Student: The target is ferredoxin, a small iron-sulfur electron carrier, with this sequence: MEQNFNVTIRLNGKTQTFSCSSDQTIISGAESAGIELPSSCCAGLCTTCAARLSEGKIDQPDAMGIKPELQDEGYVLLCVAYPRSDLSIEAGQEDALYEAQFGQYQK
The starting binder is an antibody Fv, with these heavy (HC) and light (LC) chain variable domains: VH: QVQLQQSGPEVVKPGASVKMSCKASGYTFTSFWMHWVRQKPGQGLDWIGYINPRRGTADYDEKFKGKATLTSDTSTSTAYMELSSLRSEDTAVYYCARTGSFDDDDFGLVYWGQGTLVTVSS VL: DIVMTQSPDSLAVSLGERVTMNCKSSQSVATFSGKYYYLAWYQQKPGQSPKLLIYWASIRASGVPDRFSGSGSGTDFTLTISSVQAEDVAVYYCQQFHSGITFGGGTKLEIK

Structure prediction before any mutation:
Amino acid sequence: MEQNFNVTIRLNGKTQTFSCSSDQTIISGAESAGIELPSSCCAGLCTTCAARLSEGKIDQPDAMGIKPELQDEGYVLLCVAYPRSDLSIEAGQEDALYEAQFGQYQK
Amino acid sequence: QVQLQQSGPEVVKPGASVKMSCKASGYTFTSFWMHWVRQKPGQGLDWIGYINPRRGTADYDEKFKGKATLTSDTSTSTAYMELSSLRSEDTAVYYCARTGSFDDDDFGLVYWGQGTLVTVSS
Amino acid sequence: DIVMTQSPDSLAVSLGERVTMNCKSSQSVATFSGKYYYLAWYQQKPGQSPKLLIYWASIRASGVPDRFSGSGSGTDFTLTISSVQAEDVAVYYCQQFHSGITFGGGTKLEIK
């Protein structure tokens, strides 16, 4: 059965809460609630919707832009992630994800 | 070892349709999206779109909506592209390509098929 | 759509010369902070499929020789080959992956 979860998102010091169905992506839930989050066309290669989960559970089998161990650390692509509980999320994490995945290649 | 084996060349008349294949091996087919890219003779690369084989969903660059249709068959690990209403300017090599995995530290379109030449003779 | 414009269309150089080619995006391809760029470079040798060279503007893909480097910021990006070898004869394409995927028109490298 479809469930609805409360998603709390922090972006640039601003906190917003919206309801998101277990059958929709977090980005889709935010859009339905009139909440604008960083996102662009996700062709499987971009991480513009990157976020960090601080509480709750998600499912993101299509998150090809995040290493598995970083997914375990709470990194989420909001455009392909589905809620499985109430969530607390820090949005706008493109740079943090990049540094975690690729920082060793920058001198 | 990841391999993408594409179907052989096609010669077709204007107005016809063609359906080409890209058979994947060496990885879990449903774990990666499959991209398609066109290259007209002597010209550059045009991204067509992708298919997500796990969900069976596809998306397209705007100029290929209505021209290209992407499908897949997970039981045979094969992606397909159908091109409709062919015209002479659709003569090109068509590639399938898969993203790299972070297990091999590659990102981008890492694995490419050999290409399928489609010739639309006037 | 983000348009990628490459220059020059072609160039011919001697073996061992340093080569620079440019790619310009019609819009930002940066992360939100502006620190990192969703940009890749591909090499396509005659009769072959494209090969990934550079991703995230500056990271070399596995197996790519050190003579290849990528740089740039804003909307202007550069691929550099520090000492051109005979096997570098190819067309080079830049590609953005910020919003969908678009390729530049390519730069053809020849040895004179």
């Amino acid at each position: 059965m479809e469930q609805n979860f409360n998603v709390t998102i922090r972006l640039n010091g601003k906190t917003q809460t919206f309801s998101c169905s277990s059958d929709q992506t977090i980005i889709s839930g935010a859009e339905s609630a009139g909440i604008e989050l960083p996102s662009s066309c996700c062709a499987g290669l971009c991480t513009t919707c990157a976020a960090r989960l601080s509480e709750g559970k998600i499912d993101q089998p299509d998150a090809m832009g995040i290493k598995p161990e970083l997914q375990d650390e709470g990194y989420v692509l909001l455009c392909v992630a589905y809620p499985r509980s109430d969530l607390s999320i820090e949005a706008g994490q493109e740079d943090a994800l990049y540094e975690a995945q690729f920082g060793q290649y920058q001198k | 070892q990841v391999q993408l084996q594409q179907s052989g060349p096609e010669v077709v008349k204007p107005g016809a349709s063609v359906k080409m294949s890209c058979k994947a091996s060496g990885y879990t087919f449903t774990s990666f999206w499959m991209h398609w890219v066109r290259q007209k003779p002597g010209q550059g690369l045009d991204w067509i779109g992708y298919i997500n084989p796990r969900r069976g969903t596809a998306d397209y660059d705007e100029k290929f909506k209505g021209k290209a249709t992407l499908t897949s068959d997970t039981s045979t690990s094969t992606a397909y592209m159908e091109l409709s209403s062919l015209r002479s300017e659709d003569t090109a090599v068509y590639y399938c390509a898969r993203t790299g995995s972070f297990d091999d530290d590659d990102f981008g379109l890492v694995y490419w098929g050999q290409g399928t030449l489609v010739t639309v003779s006037s | 759509d983000i348009v990628m414009t490459q220059s020059p269309d072609s160039l011919a150089v001697s073996l061992g010369e340093r080569v620079t080619m440019n790619c310009k995006s019609s819009q930002s391809v940066a992360t939100f902070s502006g620190k990192y760029y969703y940009l890749a470079w591909y090499q396509q040798k005659p009769g072959q499929s494209p090969k990934l060279l550079i991703y995230w503007a500056s990271i070399r893909a596995s197996g790519v020789p050190d003579r290849f480097s990528g740089s740039g910021s804003g909307t202007d990006f550069t691929l550099t080959i520090s000492s051109v070898q005979a096997e570098d004869v190819a067309v080079y394409y830049c590609q953005q992956f910020h919003s969908g995927i678009t390729f530049g028109g390519g730069t053809k490298l020849e040895i004179k």
Where do they meet?

Tutor: The HC covers the target's loops around Ala43, Leu45, Asp62 and Met64. The LC reaches Thr48 and a helical stretch bearing Glu94, Asp95, Tyr98, Glu99 and Phe102. Binder residues carry HC or LC, the rest are the target's, and numbering is sequential along each chain. Every structure and outcome here is computed, not measured in a lab.

Student: Is tyrosine in place of LC Phe32 a gain or a loss for binding?

Tutor: Seemingly a wash, by prediction. Either residue hydrogen-bonds to Glu94 through the backbone, which needs no hydroxyl. The starting sequence remains the working design.

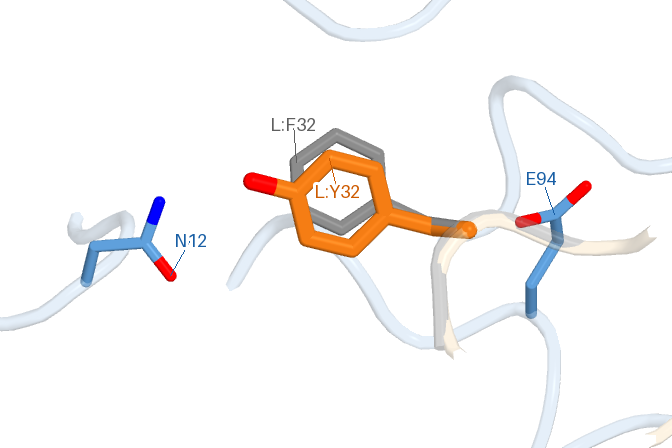
Tyrosine in place of LC Phe32 near Asn12 and Glu94, with the old side chain gray, the new one orange and target residues blue. Only one of the repeated predictions is pictured each time, with dashes for its possible hydrogen bonds; the description keeps to bonds found in a majority of the models.

Student: Is the interaction likely to be reinforced by arginine in place of LC Ser33?

Tutor: No, it is predicted to be badly undermined. Serine hydrogen-bonds to Asp95. Arginine might suit that acid, but this design cannot be placed reliably, so the contacts offer no explanation. Serine stays.

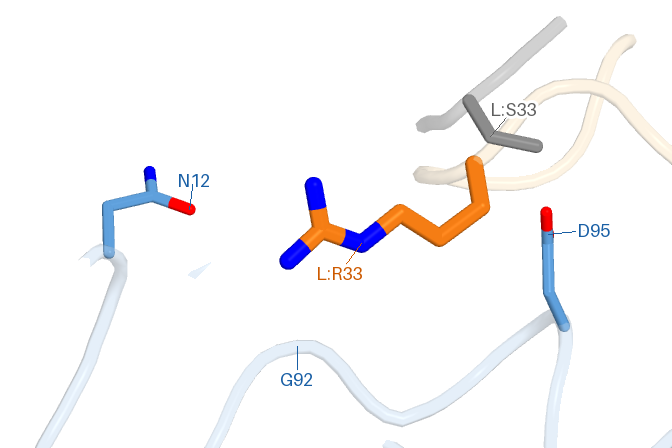
Arginine in place of LC Ser33, laid onto the earlier pose near Asn12, Gly92 and Asp95.

Student: With glycine in place of HC Asp105 and serine in place of LC Tyr55, would binding suffer?

Tutor: Yes, predicted binding suffers, and the pose becomes uncertain. The aspartate hydrogen-bonds to Tyr105 and the tyrosine rests against Phe102. The smaller residues probably cannot reach, though either replacement could be responsible. Neither is kept.

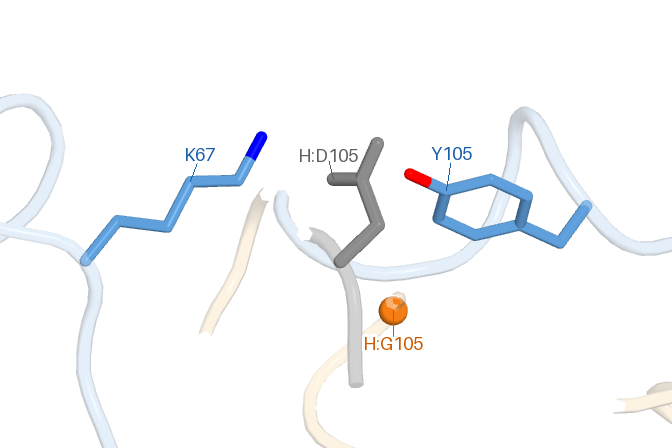
Glycine in place of HC Asp105, with Lys67 and Tyr105.

Student: Is valine in place of HC Trp33 a gain or a loss?

Tutor: A large predicted loss, so tryptophan stays. Its broad ring covers Ala43, Gly44, Asp62 and Met64. Valine yields no dependable model and is presumably too small to span that surface.

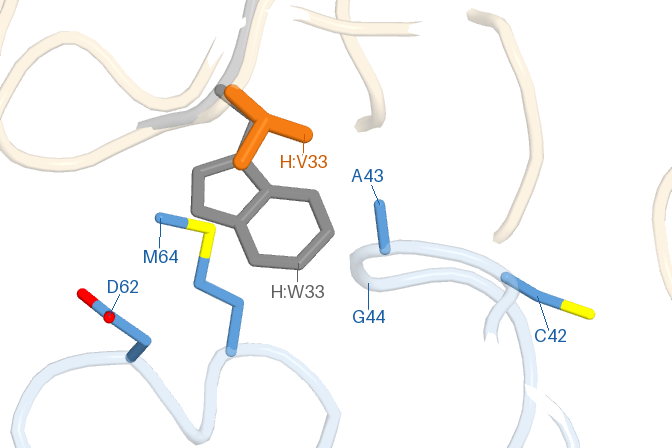
Valine in place of HC Trp33, with Ala43, Gly44, Asp62 and Met64.

Student: Do serine in place of HC Phe32 and tyrosine in place of LC Phe32 reinforce the interaction?

Tutor: Yes, it is predicted to be reinforced, and this becomes the working design. LC Tyr32 keeps the backbone bond to Glu94. HC Ser32 only grazes Met64, where the phenylalanine rested, while HC Phe102 now reaches Met64 and HC Leu109 meets Leu45. Since tyrosine alone made no clear difference, the serine or the pairing probably helps, perhaps by letting the third HC loop settle.

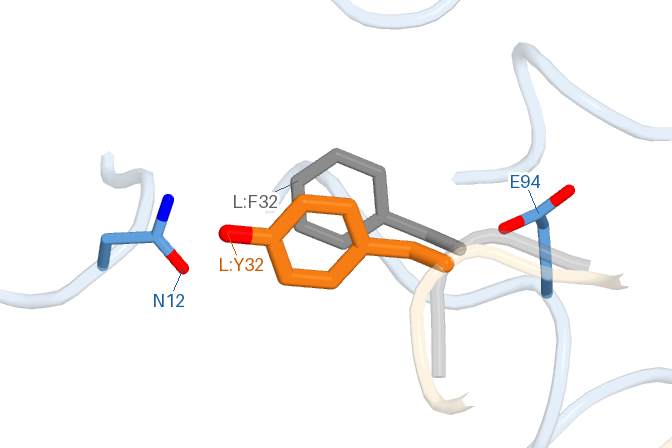
Tyrosine in place of LC Phe32, with Asn12 and Glu94.

Student: Would binding suffer with aspartate in place of HC Asn52 and serine in place of LC Phe97?

Tutor: Yes, severely in the prediction, and both are dropped. The asparagine hydrogen-bonds to Asp62, which could repel an aspartate. The phenylalanine lies against Leu45, which serine would cover poorly. No trustworthy pose emerges, and the effects cannot be separated.

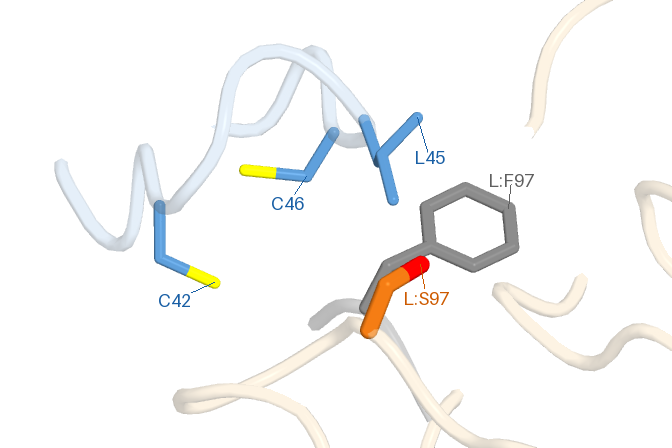
Serine in place of LC Phe97, with Cys42, Leu45 and Cys46.

Student: Are tyrosine in place of LC Lys35 and lysine in place of LC Tyr38 a gain or a loss?

Tutor: A predicted gain, and both join the working design. LC Lys35 only brushes Asp95 and Glu99, whereas tyrosine sits against Asp95 and bonds to it through the backbone. LC Tyr38 touches Cys46 and hydrogen-bonds to Thr47, Thr48 and Glu94. Lysine gives up Cys46 and Thr47, but bonds to Thr48 and forms a salt bridge with Glu94. LC Tyr32 also gains Leu11, Pro38 and Gly92. The charge pairing plausibly helps, but neither replacement can be credited alone.

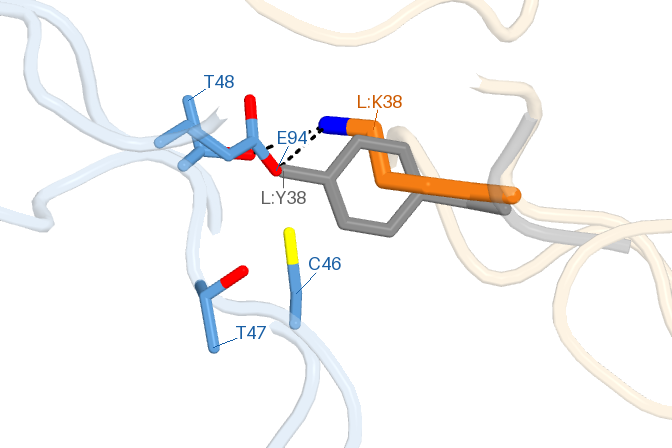
Lysine in place of LC Tyr38, with Cys46, Thr47, Thr48 and Glu94.

Student: On this background, does arginine in place of LC Ser33 reinforce the interaction?

Tutor: Yes, the prediction improves, and arginine enters the working design. It loses serine's side-chain bond to Asp95, but keeps the backbone bond and packing there and adds a hydrogen bond to Asn12. HC Phe107 gains Thr47, while HC Arg55 loses a bond to Tyr82 and LC Ile101 leaves Leu45. The same replacement fared badly before, so the intervening changes may position this loop to accept a long side chain.

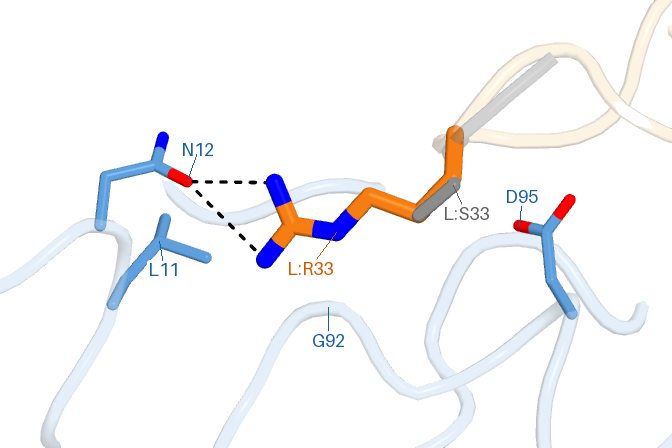
Arginine in place of LC Ser33, with Leu11, Asn12, Gly92 and Asp95.

Student: Would binding suffer with lysine in place of HC Trp33 and leucine in place of LC His98?

Tutor: Yes, a steep drop is predicted, with no reliable pose, so neither stays. Like valine, lysine lacks a flat ring to cover Ala43, Gly44 and Met64. The histidine bonds to Ser40 through its backbone, which leucine could in principle do too, so its share is unclear.

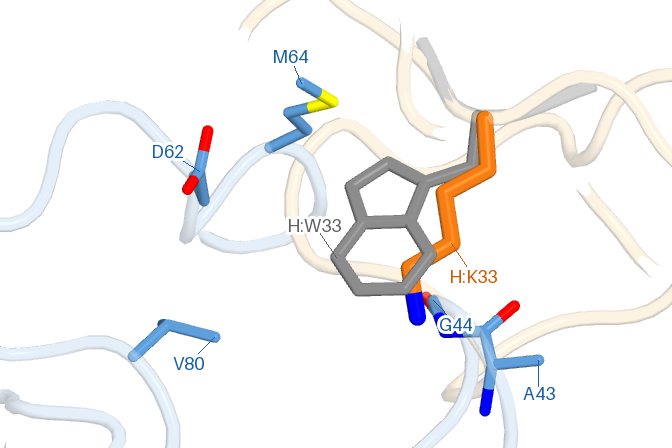
Lysine in place of HC Trp33, laid onto the earlier pose near Ala43, Gly44, Asp62 and Met64.

Student: Is aspartate in place of HC Gly108 a gain or a loss?

Tutor: Seemingly neither, in the model, and glycine stays. Glycine just skims Leu45, and aspartate finds no lasting partner. HC Trp33, HC His35 and HC Tyr50 gain Leu45, while HC His35 loses Ala43 and HC Arg55 loses Tyr82. These shifts may roughly cancel.

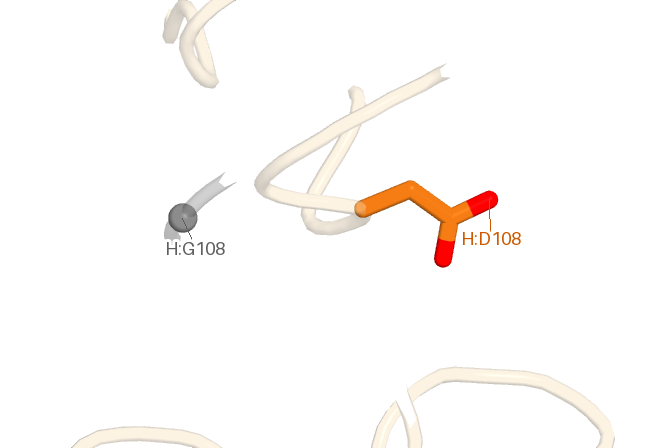
Aspartate in place of HC Gly108, with the old binder laid onto the new pose and no target residue close enough to draw.

Student: Do valine in place of LC Thr31 and aspartate in place of LC Tyr32 reinforce the interaction?

Tutor: No, they are predicted to undermine it greatly, leaving the pose unresolved, and both are dropped. Threonine touches Glu94 and hydrogen-bonds to Asp95, and valine lacks its hydroxyl. Tyrosine lies against Leu11, Pro38 and Gly92 and bonds to Asn12 and Glu94. Aspartate removes that ring and brings negative charge near an acidic patch. Either could be costly.

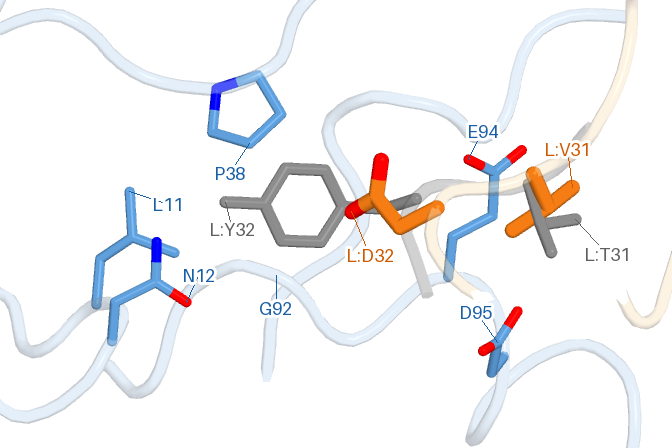
Valine in place of LC Thr31 and aspartate in place of LC Tyr32, with Leu11, Asn12, Pro38, Glu94 and Asp95.

Student: Would binding suffer with asparagine in place of LC Thr31?

Tutor: Yes, predicted binding falls sharply, so threonine stays. Asparagine can donate hydrogen bonds too, yet gives no credible pose. The fit against Glu94 and Asp95 probably depends on threonine's particular shape and short reach.

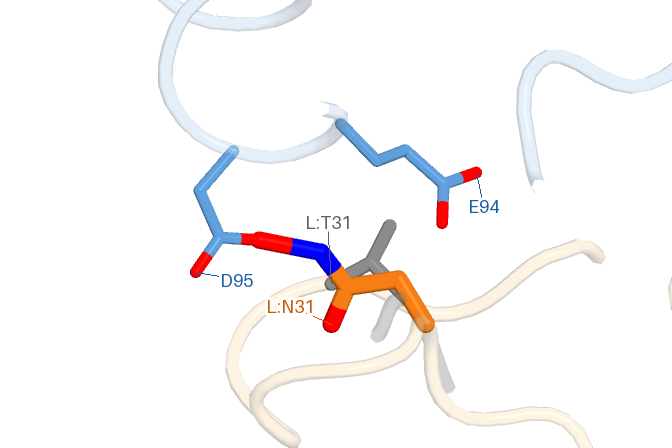
Asparagine in place of LC Thr31, with Glu94 and Asp95.

Student: Is valine in place of LC Tyr55 a gain or a loss?

Tutor: A predicted loss, and it is not kept. This framework tyrosine rests on Phe102, which valine fails to hold. LC Ile59 also loses Tyr98 and Phe102, though LC Arg33 gains a bond to the Gly92 backbone. As the earlier design with serine also suggests, the position seems to need an aromatic ring's reach.

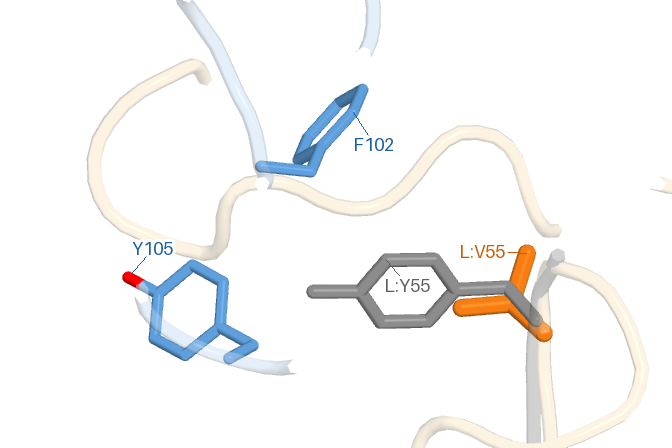
Valine in place of LC Tyr55, with Phe102 and Tyr105.

Student: Do methionine in place of HC Thr99 and histidine in place of HC Phe107 reinforce the interaction?

Tutor: No, it is predicted to weaken greatly, and neither stays. Threonine touches Leu45, while methionine makes no stable contact. Phenylalanine spans Leu45, Thr47 and Phe102, but the more polar histidine keeps only Phe102. Other contacts shift too, with HC Phe102 losing Met64. Uncovering the hydrophobic Leu45 is a plausible cause, and both replacements contribute to that.

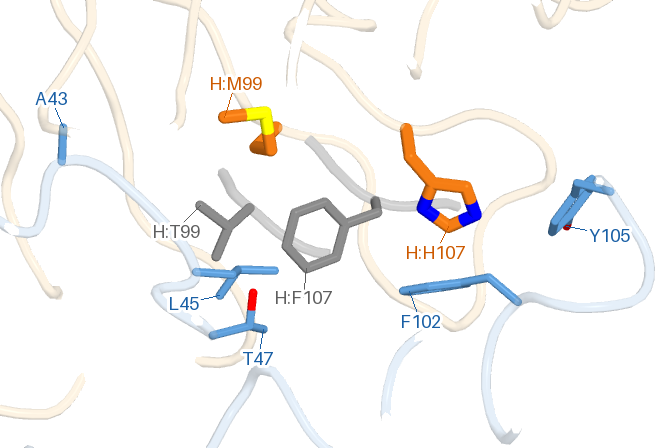
Methionine in place of HC Thr99 and histidine in place of HC Phe107, with Leu45, Thr47 and Phe102.

Student: Would binding suffer with tryptophan in place of LC Tyr36?

Tutor: Yes, heavily by prediction, so tyrosine stays. Both lie against Asp95, Tyr98 and Glu99, and tryptophan extends to Phe102, Gly103 and Gln106. But the hydrogen bond to Glu99 disappears, HC Phe107 loses Thr47, and LC Ile59 loses Tyr98 and Phe102. The larger ring may unseat other contacts.

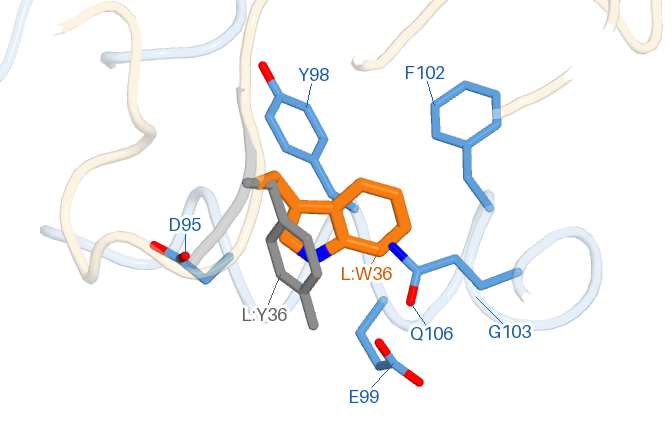
Tryptophan in place of LC Tyr36, with Asp95, Tyr98, Glu99, Phe102 and Gln106.

Student: Which design is best overall?

Tutor: The working design with HC Ser32, LC Tyr32, LC Arg33, LC Tyr35 and LC Lys38. It is predicted to bind far better than the start, with a confidently modelled interface. Its sequence is: VH: QVQLQQSGPEVVKPGASVKMSCKASGYTFTSSWMHWVRQKPGQGLDWIGYINPRRGTADYDEKFKGKATLTSDTSTSTAYMELSSLRSEDTAVYYCARTGSFDDDDFGLVYWGQGTLVTVSS VL: DIVMTQSPDSLAVSLGERVTMNCKSSQSVATYRGYYYKLAWYQQKPGQSPKLLIYWASIRASGVPDRFSGSGSGTDFTLTISSVQAEDVAVYYCQQFHSGITFGGGTKLEIK

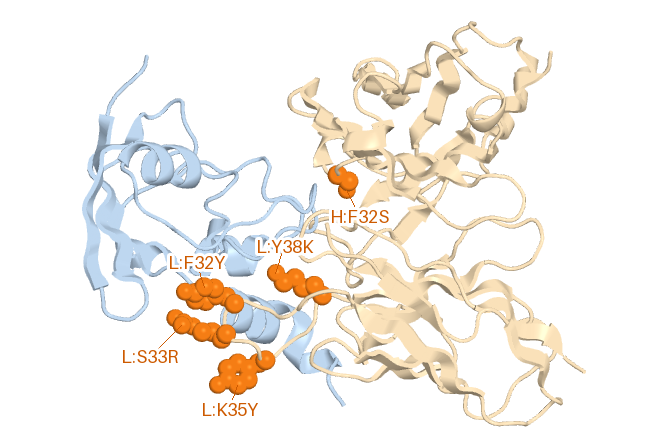
The whole final complex, with the target pale blue, the binder pale orange and side chains that differ from the start as orange spheres.

Student: What does this target want from a binder?

Tutor: The predictions favor aromatic cover on its nonpolar patches: HC Trp33 over Ala43, Gly44 and Met64, HC Phe107 and LC Phe97 on Leu45, LC Tyr55 on Phe102, and LC Tyr32 against Leu11 and Pro38. Its acids suit well-placed donors and positive charges: LC Thr31 at Asp95, LC Tyr36 at Glu99, LC Lys38 at Glu94, and HC Asn52, HC Arg54 and HC Arg55 at Asp62. They also favor a small HC Ser32, LC Tyr35 against Asp95, and LC Arg33 reaching Asn12, though arginine helps only with the other retained replacements present.

They disfavor shrinking HC Trp33 or LC Tyr55, replacing LC Thr31, and trading the hydroxyl of LC Tyr36 for bulk. Uncovering Leu45 and putting negative charge beside Asp62 or Glu94 also look unfavorable, although that evidence comes only from paired replacements.